# Editing a helical minibinder against a thioesterase domain-containing protein

The binder covers a mostly helical surface on a thioesterase domain-containing protein from Pseudomonadota. Leucine, proline, methionine and tyrosine side chains make much of this surface hydrophobic, with an aspartate and several threonines among them.

Target sequence: MAVESCENRHARLRLDVDHTHLSPGGTVSRPTMMLLADTAVYAAILSTMGAVVLSVTTNLNINFLRKPEPHRSLFGESKLMKVGKRLIVGKVIIYSEHDQEPVAHATCKYSIPPEPISSQDRC

Starting binder, 64 residues: GDDKWEKIFKKMLKNFRAYTKTAAKELEKEAKKKDKKELIKEVVKQLEKAFDKAFKKFKKALNQ

Computed backbone of the complex, before any changes:
């Protein structure tokens, strides 16, 4: 996977699909597309806010619209719709190479916690 | 089952975020005097590596 661009609330990622990205049926697996979408939003966050510490409850909602061709690269194009002090909202469109119709659409919500506390009270 | 798949995926995503967070902090400490654009480029390279590593681990766990 390569980040082709990330600037000003946008990112474009390219995934060269190989056999490890495929389901047993020979289609691009849902985990592949989900991680691509999540990573695309995170790349846009990094380019916008720098190396911020995110302790996030990721809310990733994805719609699988079409099955991409397994021989073509996938592209994840993300845009941050809201960059607030405590909340970031992004969207991602996944495209197959040479195809204008999206194969998936996702929305992500990231919570930015207040300054971290030194202790974890899970025990 | 689908519940096992989703649990493994959520764990993989959590580990991915922890790894990239740690890598970004280490780069920031070492590159305090570096240009901001150069730091972002290096963080992006670590993100690319983390993606490939996390997905390989996910596939291995799912197939075992």
């Amino acid at each position: 996977m390569a980040v082709e661009s990330c600037e000003n609330r946008h990112a474009r990622l390219r995934l060269d699909v190989d056999h490890t990205h495929l389901s047993p049926g020979g289609t691009v697996s849902r985990p592949t597309m989900m991680l691509l979408a999540d990573t695309a939003v995170y790349a846009a966050i990094l380019s916008t806010m720098g190396a911020v510490v995110l302790s996030v409850t990721t809310n990733l909602n994805i719609n699988f619209l079409r099955k991409p061709e397994p021989h073509r690269s996938l592209f994840g194009e993300s845009k941050l719709m809201k960059v607030g002090k405590r909340l970031i909202v992004g969207k991602v469109i996944i495209y197959s190479e040479h195809d204008q119709e999206p194969v998936a659409h996702a929305t992500c919500k990231y919570s930015i916690p207040p300054e971290p506390i030194s202790s974890q009270d899970r025990c | 089952g689908d519940d096992k798949w989703e649990k493994i995926f959520k764990k993989m995503l959590k580990n991915f975020r922890a790894y990239t967070k740690t890598a970004a902090k280490e780069l920031e400490k070492e590159a305090k005097k570096k240009d901001k654009k150069e730091l972002i480029k290096e963080v992006v390279k670590q993100l690319e590596k983390a993606f490939d590593k996390a997905f390989k681990k996910f596939k291995k766990a799912l197939n075992q």

In the binder's first helix, Phe9 rests on target Pro31 and Met34, and Arg17 forms a salt bridge with target Asp38. In its second, Leu47, Phe51 and Phe55 lay a nonpolar row along the target. All structures and binding changes here are computed predictions, not measurements. Each variant is made from, and compared with, the best design so far, called the baseline.

## A31Q, L39F, F58Y and K59Q

Compared with the starting binder, these edits produce tighter predicted binding. Binder Gln31 and Phe39 both reach target Gly50 from previously unengaged positions, and Gln31 hydrogen-bonds to the backbone of target Ala51. This new hold on a loop may outweigh the contacts that binder positions 58 and 59 give up with target Pro31 and Leu22. All four edits are carried forward.

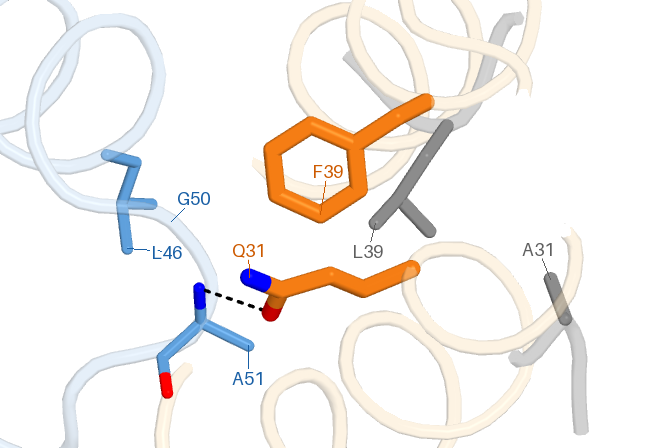
A31Q and L39F near target Gly50 and Ala51, with the old binder overlaid on the new pose, old side chains gray, new ones orange and target residues blue. Dashes in these pictures mark polar contacts in a single prediction; a bond that most other predictions lack is treated as absent in the text.

## F39Y, D52L and F55L

These edits are predicted to strongly disfavor binding. Binder Leu52 cannot keep the aspartate's hydrogen bond to the backbone of target Met1, and the smaller Leu55 trades target Thr32 for Pro31. The binder shifts, its Tyr39 meeting target Leu46 and Ala51 while its Phe16 leaves target Thr39 and Tyr42. The baseline stands.

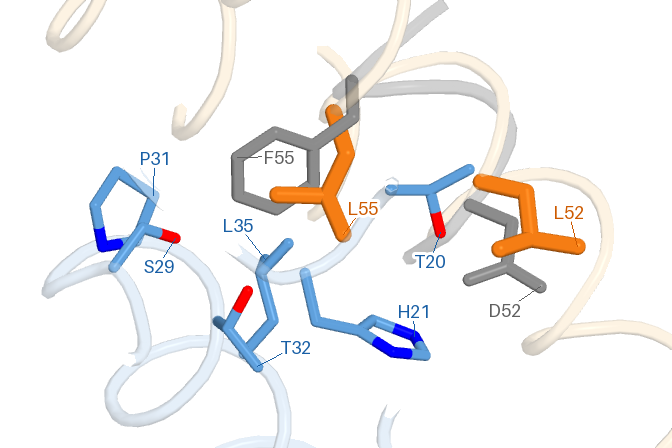
F55L and D52L near target Thr20, His21 and Leu35, with the old binder overlaid on the new pose.

## I8K, L13D, F16R and Q31S

For this binder, the set greatly hinders modelled binding and is dropped. Binder Arg16 pairs with target Asp38 in place of the phenylalanine's nonpolar contacts, but the pose moves and binder Arg17 loses its own salt bridge. Binder Lys8 and Asp13 make no stable contact, and the short Ser31 only grazes target Ala51.

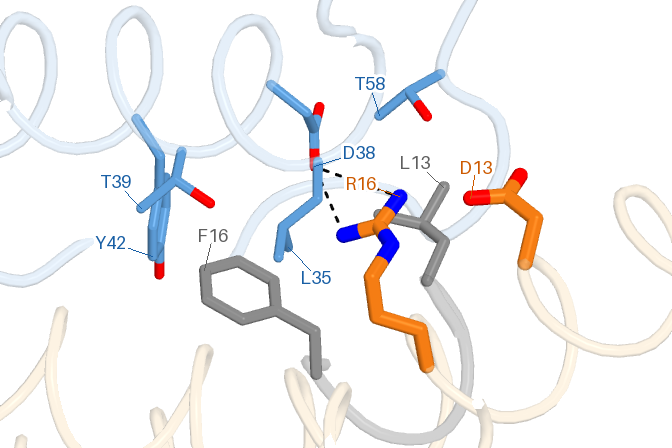
F16R and L13D beside target Leu35, Asp38 and Tyr42.

## I8M, L13Q, Q31M and I40S

This variant is predicted to bind the target worse and is not kept. Binder Met8 stays against target Pro31, and Gln13 gains a hydrogen bond to target Asp38. However, binder Met31, which has no amide, releases target Gly50 and Ala51, and Ser40 leaves target Ser47. Those losses plausibly outweigh the new bond.

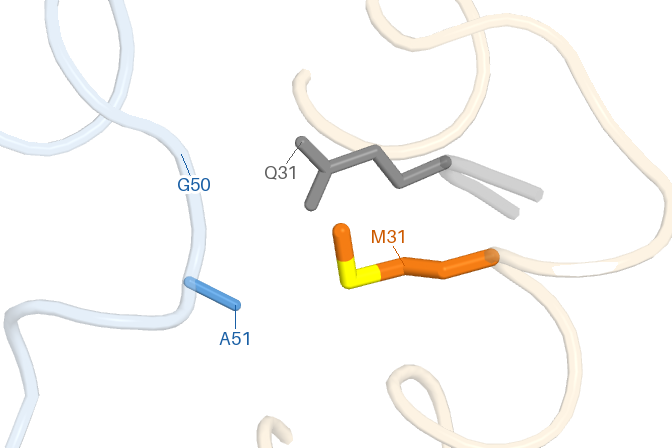
Q31M beside target Gly50 and Ala51.

## F16Y, F39G, L47Q and D52N

For these edits, computed binding is much lower. Binder Tyr16 hydrogen-bonds to target Asp38, but Gly39 and Asn52 lose their positions' contacts. Binder Gln47 retains only Tyr42 of the three target residues the leucine covered, and the pose shifts. Removing so much hydrophobic surface is a likely cause, and the baseline is unchanged.

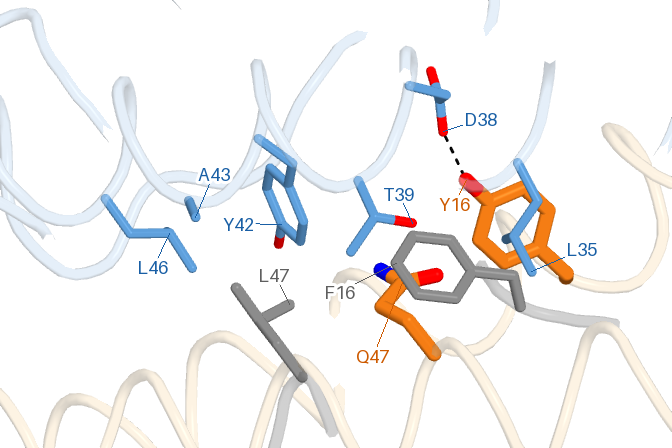
F16Y and L47Q with target Asp38, Tyr42, Ala43 and Leu46.

## T20K

Against the baseline, T20K produces far looser predicted binding and is set aside. Like the threonine, binder Lys20 lies on target Tyr42, and it adds a salt bridge to target Asp38. Meanwhile, binder Arg17 loses its bridge to that aspartate and Phe16 leaves the tyrosine. In this setting, the lysine seems to displace existing interactions.

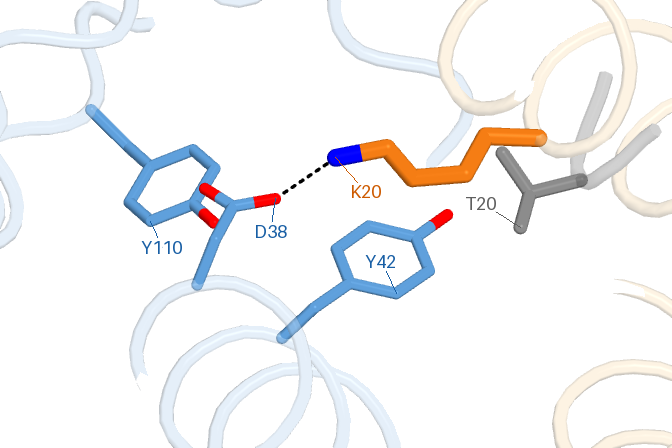
T20K with target Asp38, Tyr42 and Tyr110.

## L13M, F16H and I40R

Together, these interface edits favor binding in the model. Binder His16 keeps a ring against target Leu35 and hydrogen-bonds to target Asp38 and Thr39, which phenylalanine cannot do. A polar ring appears well suited to this partly polar patch. Binder Met13 also settles against target Asp38, and Arg40 bonds to the backbone of target Ser47, so no single edit can take the credit. All three join the baseline.

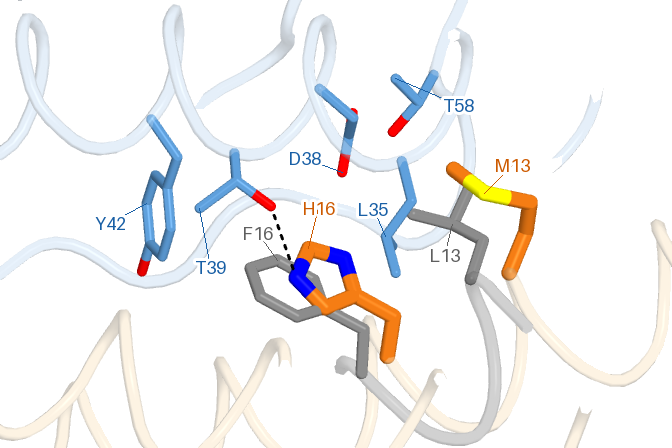
F16H and L13M with target Leu35, Asp38 and Thr39.

## F55S

For this binder, F55S is expected to hinder binding. Binder Phe55 spans target Thr20, His21, Thr32 and Leu35, whereas serine only brushes the site. The ring's broad surface probably matters here, and phenylalanine stays.

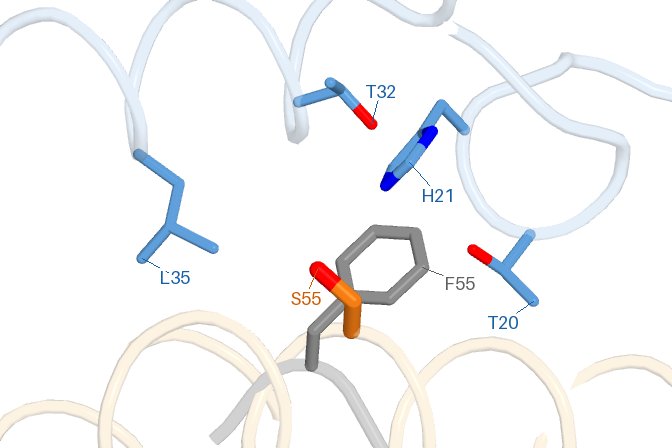
F55S with target Thr20, His21, Thr32 and Leu35.

## R17Q

The R17Q variant binds the target worse in the prediction. Shorter and uncharged, glutamine gives up the arginine's salt bridge with target Asp38 and its hydrogen bond to target Thr58, which likely explains the decline. Binder Arg40 also loses hold of target Ser47. The binder keeps Arg17.

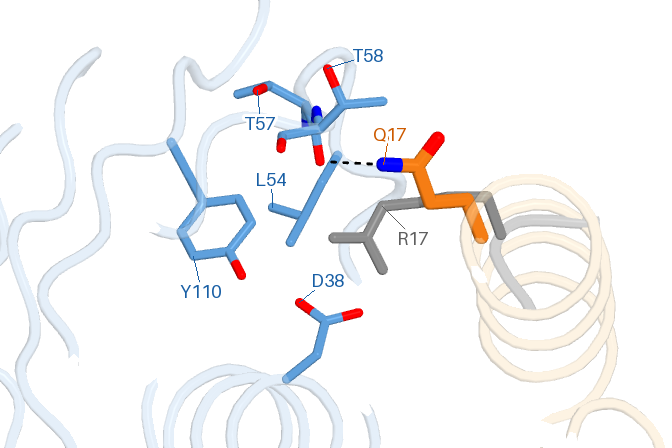
R17Q with target Asp38, Thr58 and Tyr110.

## F51W

For F51W, predicted binding is lower. Binder Trp51 still meets target Met1, Leu15, Leu35 and Leu36, but no longer Thr39. The contacts change little, though the larger ring may fit this hydrophobic site less well. The edit is discarded.

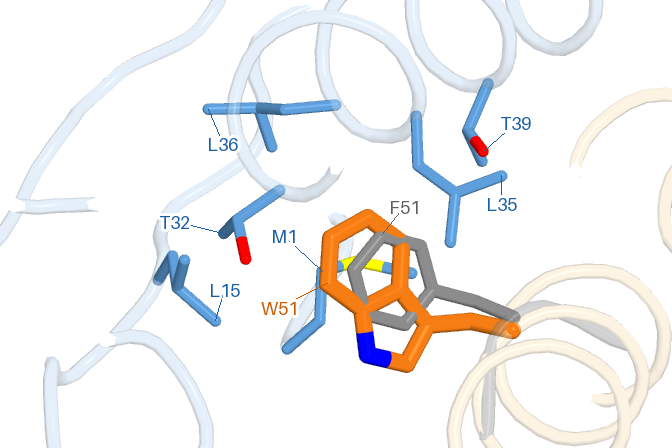
F51W among target Leu15, Leu35, Leu36 and Thr39.

## F9Y, K21M, A24I and F55Q

Relative to the baseline, these edits produce much looser modelled binding, and none is kept. Binder Tyr9 preserves the phenylalanine's contacts, while Met21 and Ile24 move from target Val53 to other partners. Binder Gln55 hydrogen-bonds to target Thr20 and Thr32 but leaves Leu35. Binder Gln31 and Phe39 also lose contacts with the target's Gly50–Ala51 loop, so the cost may arise at either site.

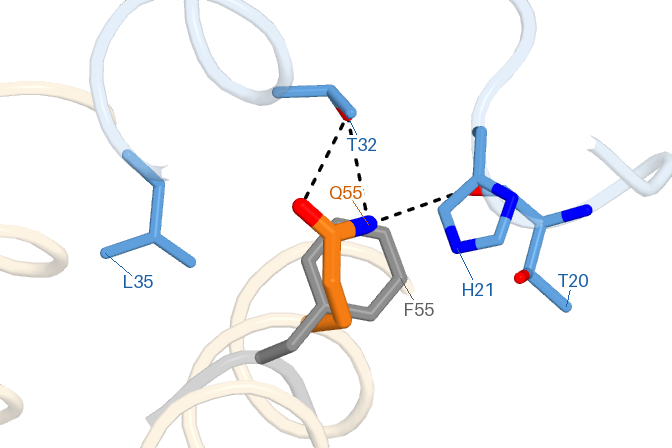
F55Q with target Thr20, His21, Thr32 and Leu35.

## Y58T

Y58T, near the end of the second helix, is predicted to disfavor binding. Binder Tyr58 rests on target Pro31 in the current baseline, and threonine seems too short to do the same. Binder Phe55 also slips off target Leu35. The tyrosine is retained.

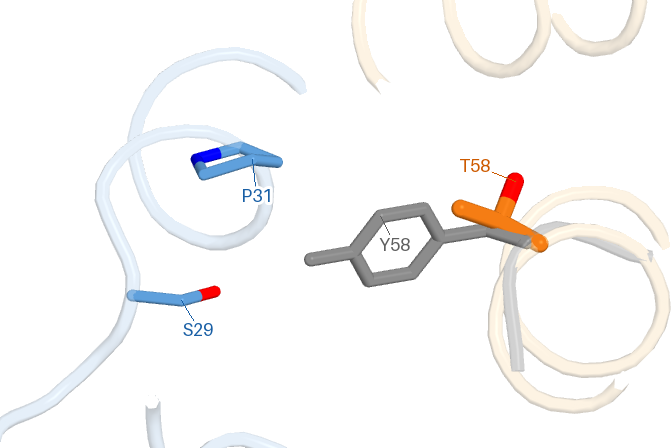
Y58T beside target Ser29 and Pro31.

## T20K, V43I, E48K and A54S

For this binder, the combination helps predicted binding and becomes the baseline. The larger binder Ile43 reaches target Cys6 as well as Leu46, and Ser54 closes on target Leu35, although Lys48 forfeits the glutamate's bond to the backbone of target Val3. Binder Lys20 forms a salt bridge with target Asp38 and a hydrogen bond to target Tyr110, while binder Arg17 leaves target Thr58.

T20K alone fared far worse in an earlier baseline. Its new neighbors, including binder His16, may accommodate it better, or the accompanying edits may offset its cost.

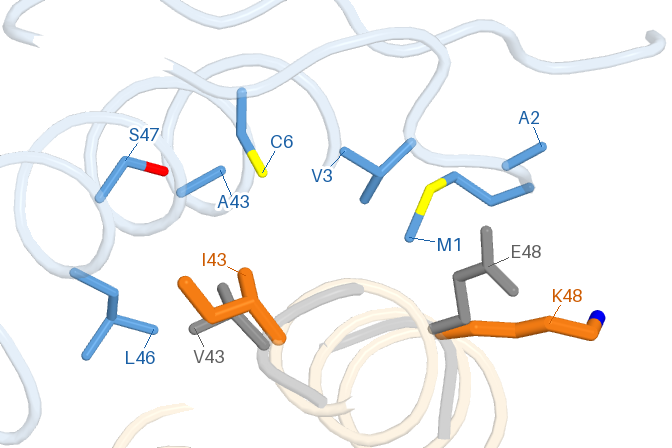
V43I and E48K with target Met1, Val3, Cys6 and Leu46.

## F39W, D52V and F55Y

This variant is expected to bind far worse, leaving the baseline in place. Binder Trp39 covers the same loop residues as before, and Val52 loses only a marginal contact. Binder Tyr55 keeps the ring's partners and adds hydrogen bonds to target Thr20 and Ser29. Binder His16 loses its bond to target Thr39, but the contacts do not readily explain so large a drop.

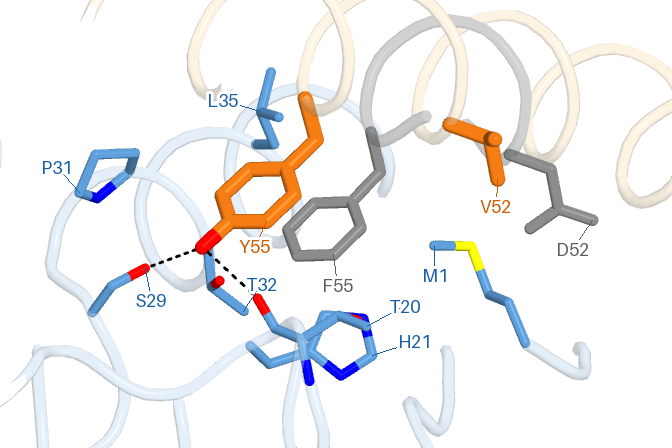
F55Y and D52V with target Met1, Thr20, His21 and Ser29.

## W5R

For W5R, computed binding is higher, and the edit is carried forward. Binder Trp5 has no stable target contact in this baseline, and Arg5 merely grazes target Pro24. The contacts leave the gain unexplained.

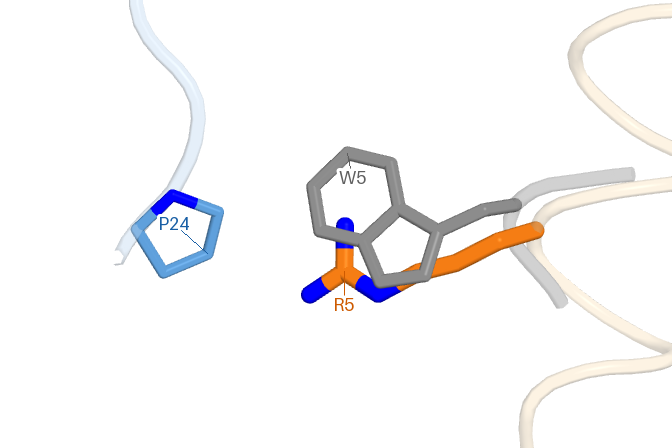
W5R near target Pro24.

## E28L, L47A, F55Y and Q59K

Compared with the baseline, these edits produce far looser predicted binding and are dropped. Binder Leu47 fills the space between target Thr39, Tyr42, Ala43 and Leu46, which alanine hardly reaches. Binder Leu28 gains firmer contact with target Ala51, Tyr55 again adds hydrogen bonds, and Lys59 stays on target Thr20. The vacated space is a likely cost, though the tyrosine may contribute.

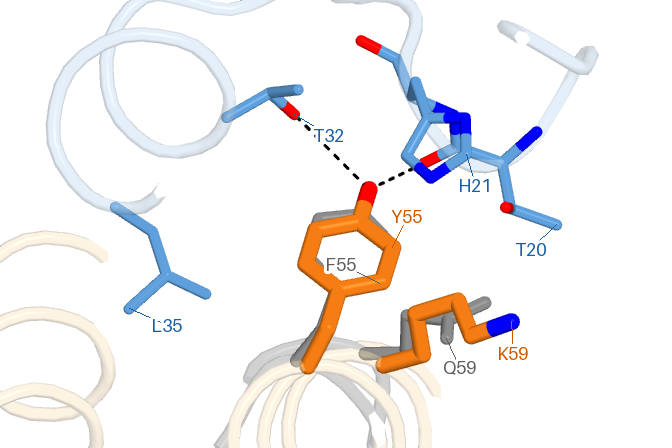
F55Y and Q59K with target Thr20, His21 and Thr32.

## E28Q, R40Y and F51Q

These interface edits strongly disfavor modelled binding. Binder Gln28 bonds to the backbone of target Ala51, and Tyr40 spreads over target Cys6, Glu7 and Ser47. Binder Gln51, however, loses target Leu15, Leu35 and Leu36, suggesting that a polar amide is a poor substitute for a ring among leucines. The baseline holds.

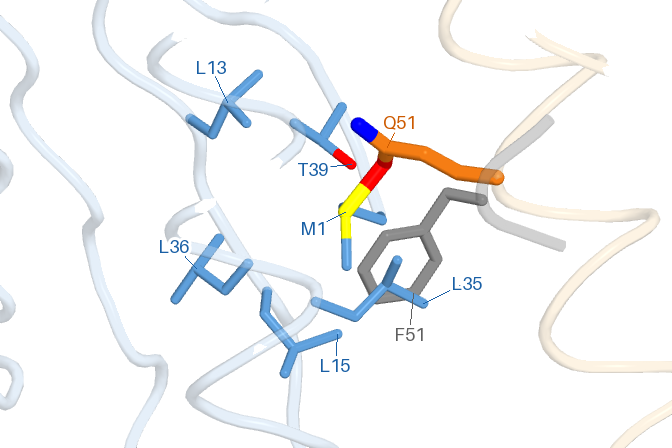
F51Q among target Leu15, Leu35 and Leu36.

## I43W, L47W, F51I and Q59S

For this binder, the set is predicted to hinder binding severely and is not adopted. The binder cannot be placed reliably, so its new contacts are unknown. Two tryptophans on neighboring helical turns may be too bulky for the surface around target Leu46.

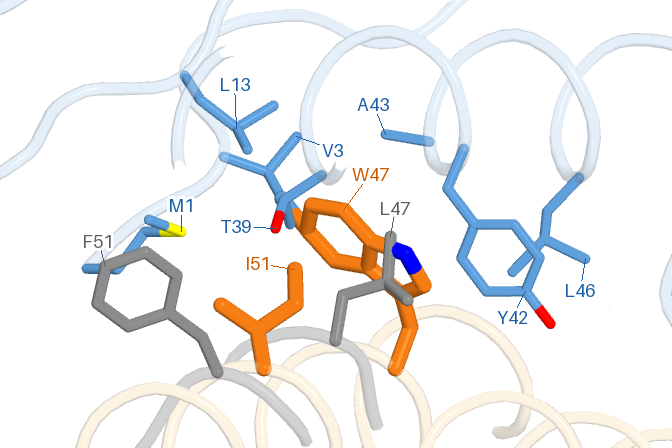
L47W and F51I with target Thr39, Tyr42, Ala43 and Leu46.

## K20Y, L47S and Y58I

This variant binds far worse in the model and is discarded. Binder Tyr20 replaces the salt bridge to target Asp38 with hydrogen bonds, and Ile58 touches target Pro31 and Leu35. The small, polar binder Ser47 only skims the leucine's site, consistent with a need for nonpolar bulk there.

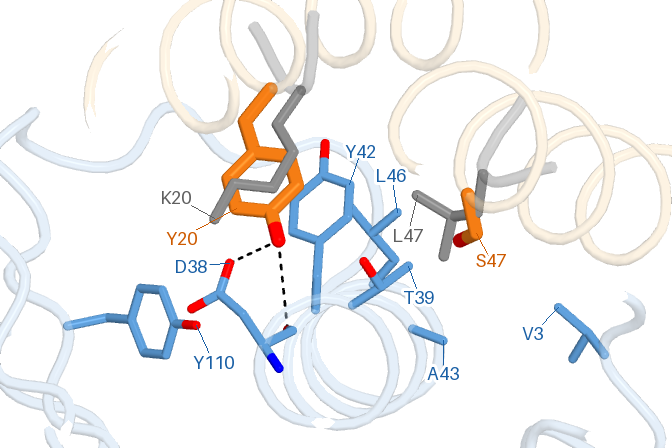
K20Y and L47S with target Asp38, Tyr42 and Leu46.

## The final design

Best design overall: GDDKREKIFKKMMKNHRAYKKTAAKELEKEQKKKDKKEFRKEIVKQLKKAFDKSFKKYQKALNQ

It carries W5R, L13M, F16H, T20K, A31Q, L39F, I40R, V43I, E48K, A54S, F58Y and K59Q, and is predicted to bind far better than the starting binder, with a confidently modelled interface.

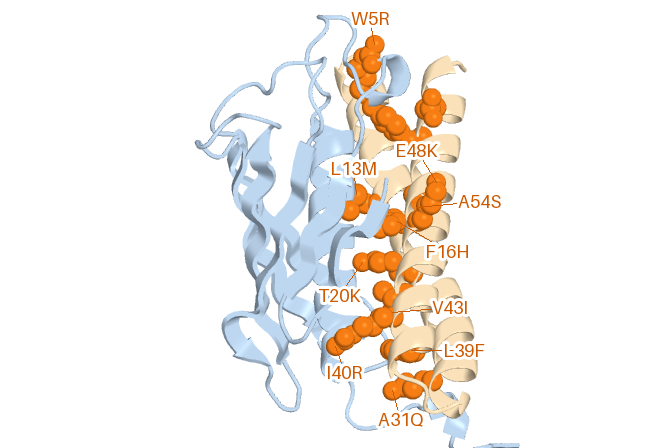
The final complex, with the target pale blue, the binder pale orange and side chains that differ from the start as orange spheres.

## What this target wants from a binder

The predictions favor a closely fitted hydrophobic row on the binder's second helix: Leu47 against target Tyr42 and Leu46, Phe51 among the target's leucines, Phe55 by target Thr20 and His21, and Tyr58 on target Pro31. Single edits support the three aromatic residues, while the case for Leu47 rests on combined edits.

Around target Asp38, they favor polar and basic binder side chains. His16 arrives in an improved group, whereas arginine and tyrosine there appear only in much poorer variants. Arg17 outperforms glutamine where tested, although it is not among the final contacts, and Lys20 succeeds only alongside other edits. At the target's Gly50–Ala51 loop, the favored designs pair a backbone-bonding amide, binder Gln31, with a nonpolar ring, binder Phe39. Arginine is preferred to tryptophan at binder position 5, for no evident structural reason.

The predictions argue against small or polar replacements at binder positions 47, 51 and 55, tryptophan at 51, and threonine at 58. Both variants with tyrosine at 55 also fare poorly. An added hydrogen bond or salt bridge is no assurance of better predicted binding, especially when existing contacts are lost along with it.